Client: A methionine juts from a loop beside the strands of this site. The target is a PH domain-containing protein from Dactylosporangium, and I have a 69-residue minibinder for it.

The target sequence: MRLVPVVDMSTSQPTYLNLAHATLVAPIHLDTRARTFRKDQQTWAVTFVVNVGGSATVFATRRSFASEQEAGEWIASVADLI

The starting binder: SSEENEKILREIIEYARENGDKELEKRLKKLLKSKDSKLIRSVVKIFIALKGFGDPSPLSVIMKFLESQ

Predicted starting complex, target first:
């Protein structure tokens, strides 16, 4: 079981996600217009979609990545543990 | 409700059209015709969860989600 620190994108609540439950994993670009965040830092996150019976919940990693490639490499590094 | 989700899906279709994403527009129109209420609801929930982040971030996640179904 692998637990990853994430944020529920609908509620902004931090939580931990068991990667075995993810239906889809994808990098997303964080909007740099998101206020007060360190804009000169990493600008990507990884999303997880958990879809159970037509109820999709979307989470994003609490960590950031500098590029889509870097986020994708992180996905590959954890894919064996899903 | 199912009717509300279909209304929102029509809005997502228009959003995809406005962004020039013809393939996603086509797939979302097909989804609407299918009347698969569970899948429609999941697409709507993804869009709402992500619509405030990086354009076109919600559209790319929706496309990948549909490809996985």
């Amino acid at each position: 079981m692998r637990l990853v620190p994430v944020v529920d994108m609908s509620t902004s609540q931090p939580t931990y996600l068991n990667l075995a439950h993810a239906t889809l994993v994808a990098p997303i670009h964080l909007d740099t217009r998101a206020r007060t965040f360190r804009k000169d830092q990493q600008t990507w996150a990884v999303t997880f979609v958990v879809n159970v019976g037509g109820s999709a919940t979307v989470f994003a990693t609490r960590r950031s990545f500098a590029s889509e490639q870097e986020a994708g490499e992180w996905i590959a590094s954890v894919a064996d543990l899903i | 409700s199912s009717e509300e989700n279909e209304k929102i899906l029509r809005e997502i279709i228009e959003y995809a059209r406005e962004n020039g994403d013809k393939e996603l527009e086509k797939r979302l129109k097909k989804l609407l015709k299918s009347k698969d209420s569970k899948l429609i609801r999941s697409v709507v929930k993804i869009f709402i969860a992500l619509k405030g982040f990086g354009d076109p971030s919600p559209l790319s996640v929706i496309m990948k989600f549909l490809e996985s179904q």

Consultant: That is the target's Met9, and the binder's third helix lies against it. Every structure and binding outcome I describe comes from computation, with nothing measured. Each mutant carries one swap in the template, meaning the best binder so far.

Client: Is Pro56Leu bad news for binding?

Consultant: No, good news: predicted binding rises, and this mutant becomes the template. Neither residue makes steady target contact from this binder loop, and the binder's Lys45 loses its hydrogen bond to target Ser55, so the contacts don't explain the gain.

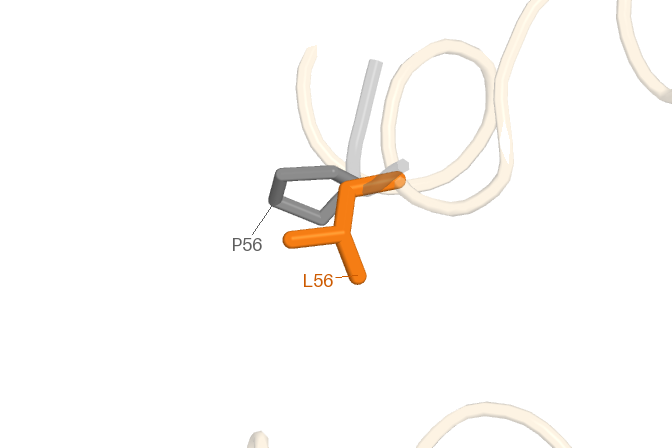
Pro56Leu, with the old side chain gray and the new one orange; target residues, blue in close-ups, are too distant to appear here. These views use one predicted model apiece and draw its polar contacts as dashes; a bond that most other predictions lack is treated as absent in the text.

Client: Would the Val61Trp mutant bind more weakly than the template, or more strongly?

Consultant: Far more weakly, the prediction says. Val61, in the binder's fourth helix, rests against target Ile28. With tryptophan, no reliable bound arrangement emerges, which suggests the double ring is too big for the space.

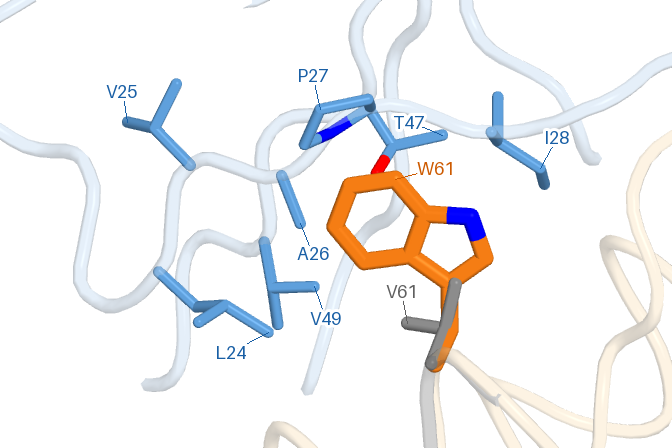
Val61Trp overlaid on the template's pose, near target Leu24, Ile28, Thr47 and Val49.

Client: Could Gly52Trp give the binder a tighter hold?

Consultant: No, a looser hold is expected. Neither residue steadily touches the target from this spot in the third helix, and binder Lys45 even regains its bond to target Ser55. The contacts leave the loss unexplained, though glycine may help the chain turn into the following loop.

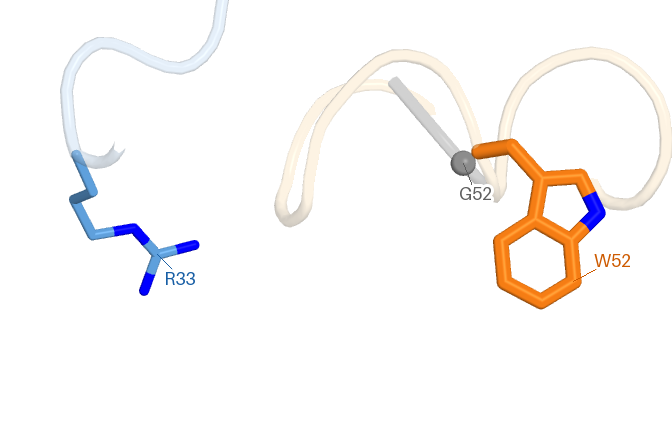
Gly52Trp, shown with target Arg33.

Client: What's the verdict on Ala49Val?

Consultant: Unfavourable, with weaker predicted binding. Alanine touches target Val58, while valine also reaches Met9 and Ser10, and binder Lys45 gains a hydrogen bond to the backbone of target Ala56. However, binder Ile46 loses contact with target Val58. The branched side chain may be making room for itself at its neighbour's expense.

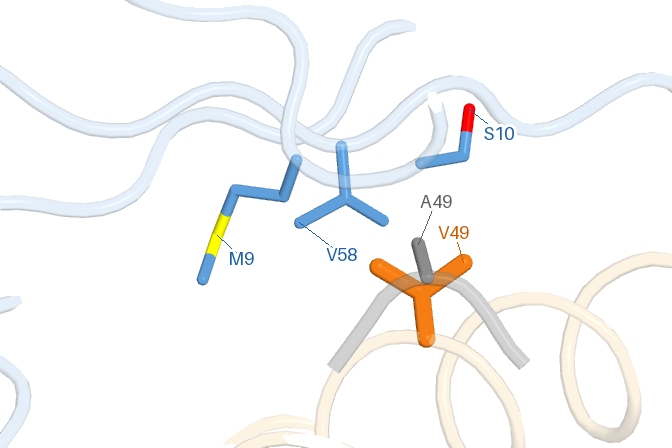
Ala49Val beside target Met9, Ser10 and Val58.

Client: Evaluate the effect of Leu50Val on affinity.

Consultant: Computed affinity increases, so Val50 joins Leu56 in the template. Leucine meets target Met9, Ile28 and Val58, and valine keeps only Met9 and Ile28. Around it, the binder's Phe53 now reaches target Val7, its Leu56 meets target Ile28, and its Arg41 leans on target Gly54, although its Ser57 lets go of target Ile28 and His29. A shorter hydrophobic side chain plausibly lets the surrounding residues settle better.

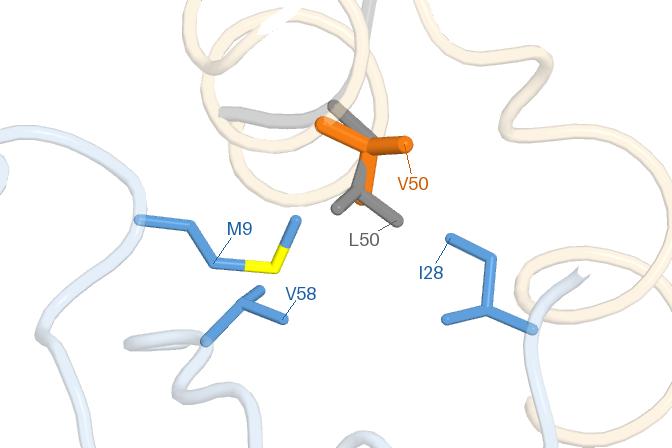
Leu50Val with target Met9, Ile28 and Val58.

Client: Would Val61Phe help or hurt the interaction?

Consultant: Hurt, and badly, by the prediction. Valine sits against target Ile28, whereas the phenylalanine mutant cannot be placed with confidence. Together with the tryptophan result, that points to a space too tight for aromatic rings.

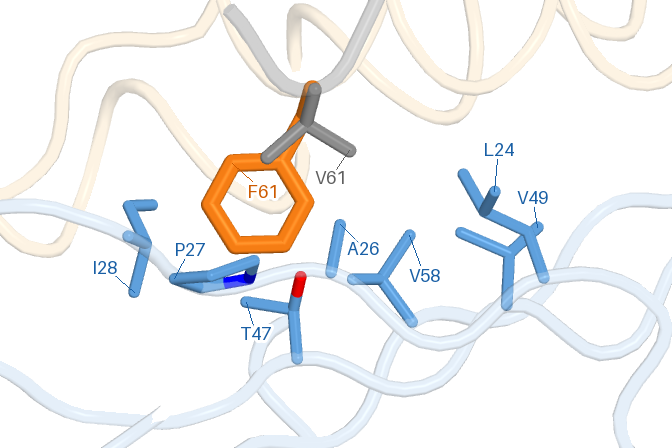
Val61Phe overlaid on the template's pose, among target Leu24, Ile28, Thr47 and Val58.

Client: Frankly, is Leu56Gln bad news?

Consultant: Yes, modelled binding suffers. In the current template, Leu56 lies along target Ile28, Leu30 and Asp31. Glutamine keeps the latter two and hydrogen-bonds to the Asp31 backbone, but both it and binder Val61 lose target Ile28. The new bond apparently doesn't repay the lost hydrophobic packing.

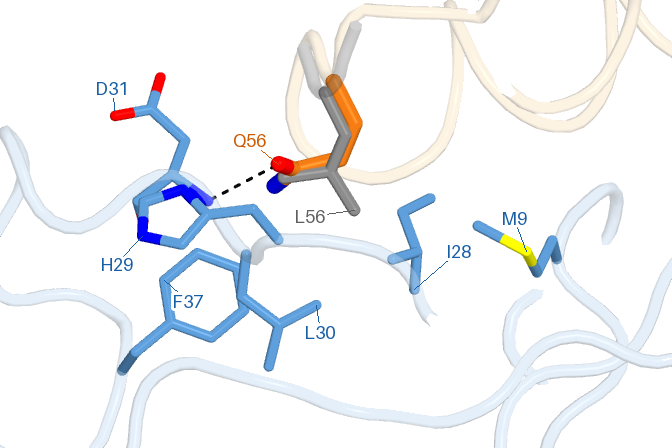
Leu56Gln alongside target Ile28, His29, Leu30 and Asp31.

Client: Would Asp55Glu make binding weaker or stronger?

Consultant: Probably neither; the predictions are roughly equal, and the template stays. Asp55, in the binder's loop, only grazes target Asp31, and glutamate has no lasting contact. The swap keeps the negative charge and adds no packing, which may be why little changes.

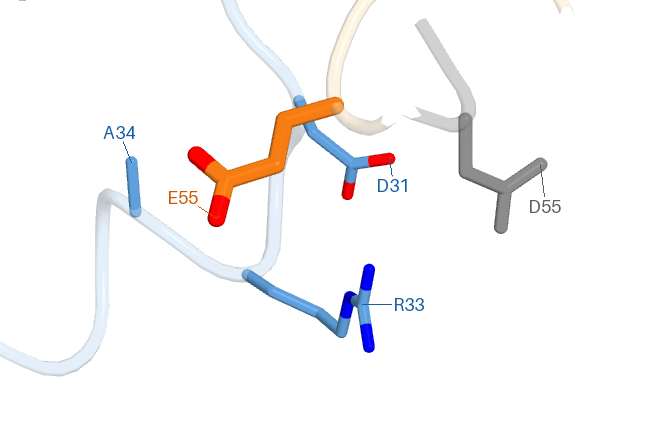
Asp55Glu near target Asp31, Arg33 and Ala34.

Client: Could Ser42Leu tighten the binder's grip?

Consultant: No, the predicted grip is much looser. Ser42, in the third helix, hydrogen-bonds to target Asn51, and the leucine mutant has no dependable docked position. Leucine lacks the hydroxyl for that bond and probably crowds this polar spot.

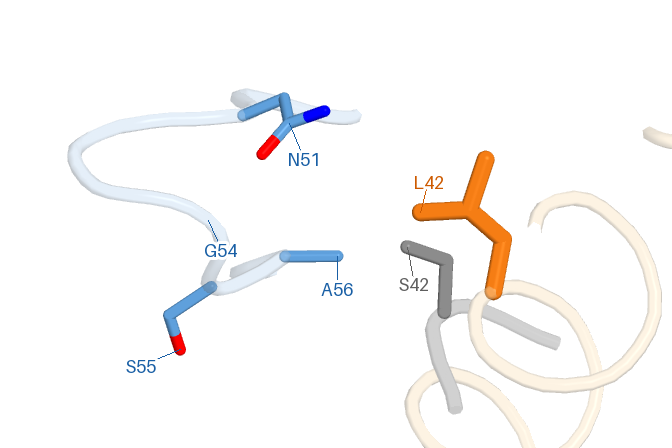
Ser42Leu overlaid on the template's pose, with target Asn51, Gly54, Ser55 and Ala56.

Client: What's your verdict on Ser60Thr?

Consultant: Neutral. Predicted binding is about the same, so serine stays. Either residue just brushes target Pro27 from the fourth helix. Binder Val61 trades target Ile28 for Thr47, and binder Ala49 picks up target Ser10. This edge position seems to have room for an extra methyl group but little use for it.

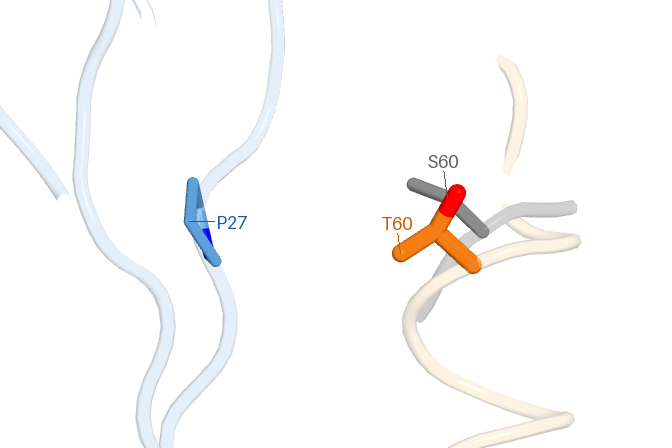
Ser60Thr next to target Pro27.

Client: How does Phe65Tyr affect affinity?

Consultant: Computed affinity decreases sharply. Phe65, in the fourth helix, presses on target Val49 and Asn51. Tyrosine touches target Leu24 and Val49 and hydrogen-bonds to Asn51, while binder Ser42 loses its own bond to that residue. The binder's Lys38 and Arg41 also lose packing against target Gly53 and Gly54, though its Lys45 gains bonds to target Ser55 and Ala56. My inference is that the added hydroxyl competes with the serine and shifts the third helix.

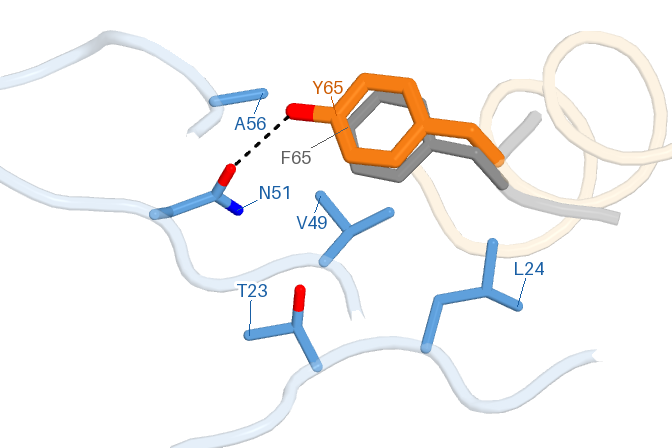
Phe65Tyr with target Leu24, Val49 and Asn51.

Client: Does Ser42Arg help or hurt?

Consultant: It is predicted to hurt a great deal. Serine bonds to target Asn51, but arginine yields no trustworthy complex. Arginine can donate hydrogen bonds and still fares like leucine, so size is probably a problem for both.

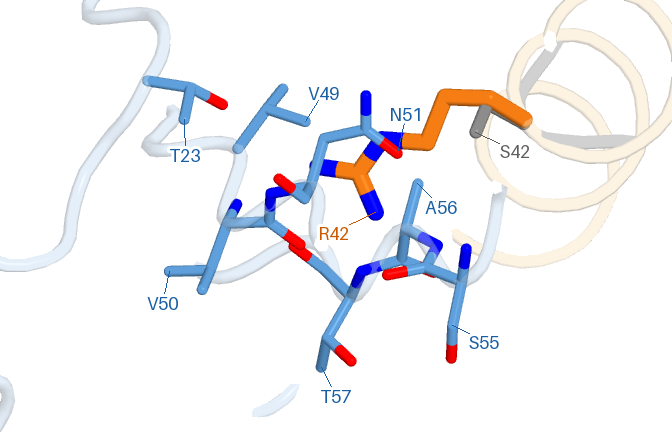
Ser42Arg overlaid on the template's pose, near target Val49, Asn51, Ser55 and Ala56.

Client: Straight answer: is Phe53Ile bad news for binding?

Consultant: Yes, predicted binding suffers heavily. Phe53, at the end of the third helix, covers target Val7 and Met9. With isoleucine, the binder's placement becomes uncertain. Being hydrophobic seems insufficient here, and the ring's reach and flat face probably matter.

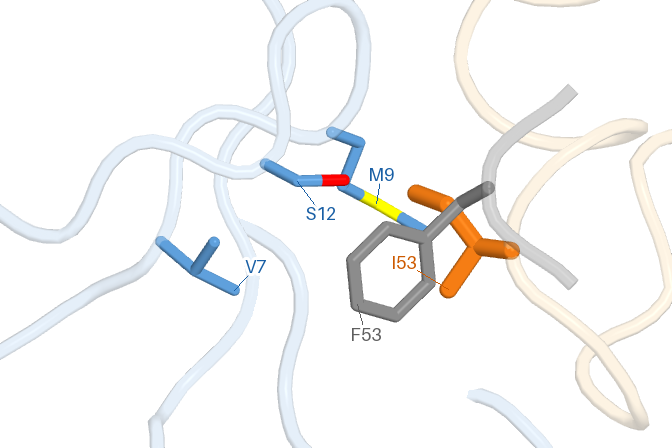
Phe53Ile overlaid on the template's pose, beside target Val7, Met9 and Ser12.

Client: Would the Asp55Ala mutant be weaker than the template, or stronger?

Consultant: Stronger, according to the prediction, and Ala55 enters the template. Where aspartate only skims target Asp31, alanine nestles against target Ile28. The binder's Gly54 gains a backbone-to-backbone hydrogen bond with target Asp31, its Phe53 reaches target Leu30, and its Ala49 meets target Ser10. In exchange, binder Lys45 and Leu56 lose target Ala56 and Ile28, respectively. Removing a negative charge near the target's aspartate may let the loop approach, something glutamate would not do.

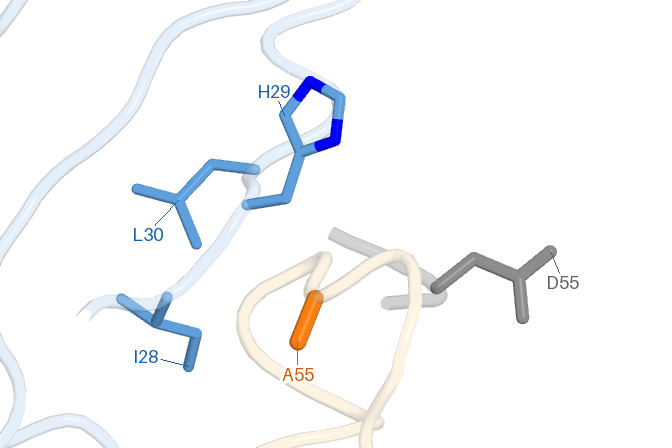
Asp55Ala, with the earlier binder overlaid on the new pose, by target Ile28, His29 and Leu30.

Client: Could Ala55Leu give a tighter hold?

Consultant: No, the modelled hold is looser. Leucine keeps target Ile28 and adds Leu30, and binder Leu56 gains contacts with target Asp31 and Thr32. But binder Phe53 loses target Leu30, binder Ala49 loses target Met9 and Ser10, and binder Lys51 comes close to target Arg33, another positive charge. The extra bulk seems to improve the loop's contacts at a cost to the helix.

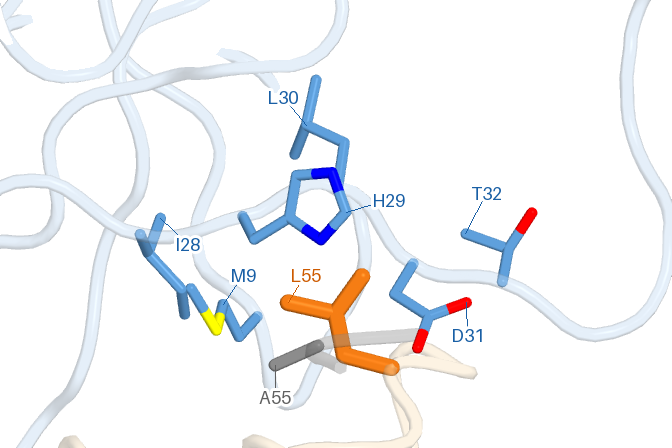
Ala55Leu among target Met9, Ile28, Leu30, Asp31 and Thr32.

Client: And the verdict on Phe53Trp?

Consultant: Unfavourable: binding is expected to weaken. Tryptophan keeps target Val7 and Met9 but exchanges Leu30 for Ser12. The binder's Ala49 and Val50 both lose target Met9, and Ala49 also loses target Ser10. The larger ring may prop the helix away from that loop, though it does less predicted harm than isoleucine.

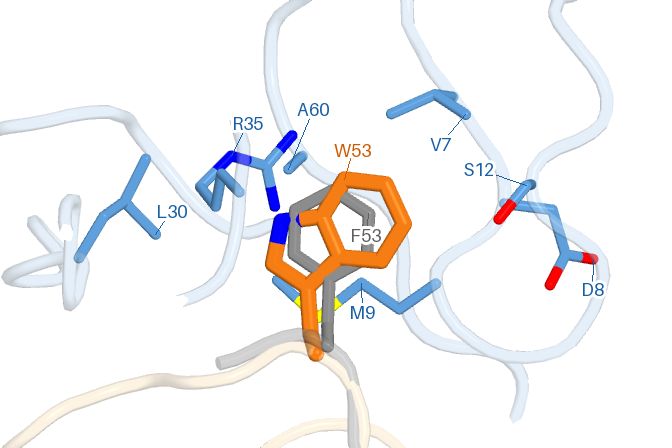
Phe53Trp with target Val7, Met9, Ser12 and Leu30.

Client: Assess what Ile46Asp does to affinity.

Consultant: Predicted affinity falls steeply. Ile46, in the third helix, sits on target Val49, Ala56 and Val58, and the aspartate mutant finds no convincing way to dock. Burying a charge on that hydrophobic patch would likely strip away its water without offering a partner.

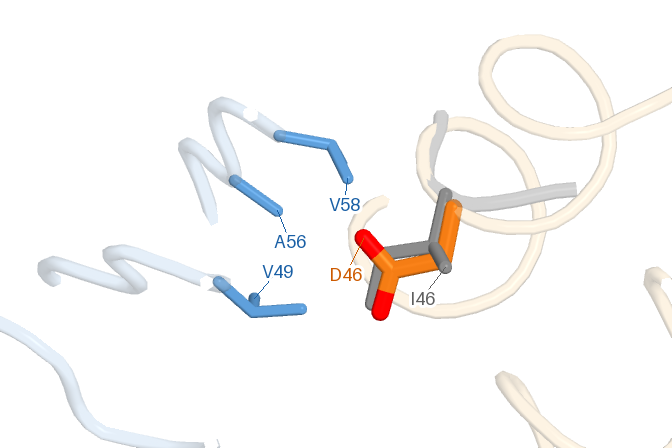
Ile46Asp overlaid on the template's pose, facing target Val49, Ala56 and Val58.

Client: Which design comes out best overall?

Consultant: The one combining Leu50Val, Asp55Ala and Pro56Leu. Its predicted binding is far better than the starting binder's, and its interface is modelled with confidence.

Its sequence: SSEENEKILREIIEYARENGDKELEKRLKKLLKSKDSKLIRSVVKIFIAVKGFGALSPLSVIMKFLESQ

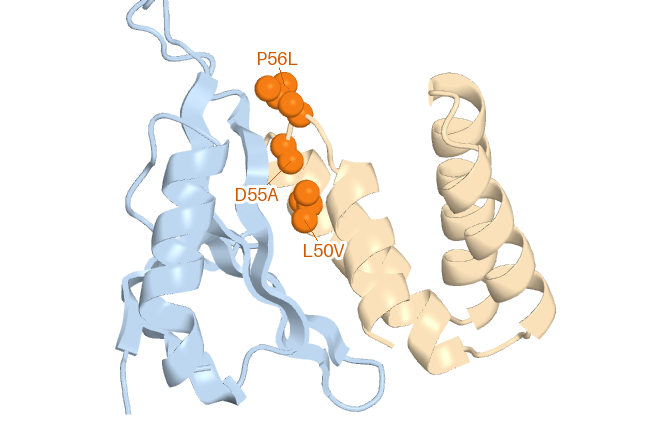
The whole final complex, with the target pale blue, the binder pale orange, and the Leu50Val, Asp55Ala and Pro56Leu side chains as orange spheres.

Client: So what does this target want from a binder?

Consultant: The predictions favor closely fitted hydrophobic side chains at the centre. On the third helix, that means Ile46 over target Val49, Ala56 and Val58, compact Ala49 and Val50 against target Met9, and the Phe53 ring across target Val7, Met9 and Leu30. On the fourth, it means Val61 at target Ile28 and Thr47, and Phe65 at target Val49 and Asn51.

At one end, they favor a small, polar Ser42 bonding to target Asn51. At the other, they favor a binder loop with small, uncharged Ala55 and hydrophobic Leu56, where the backbones of binder Gly54 and Leu56 pair with those of target Asp31 and His29.

They argue against extra bulk at binder positions 42, 49, 52 and 61, an acid at 46, an acid or leucine at 55, isoleucine or tryptophan at 53, and a ring hydroxyl at 65. A larger side chain often gains contacts here while its neighbours lose theirs, so judge each swap by the whole interface.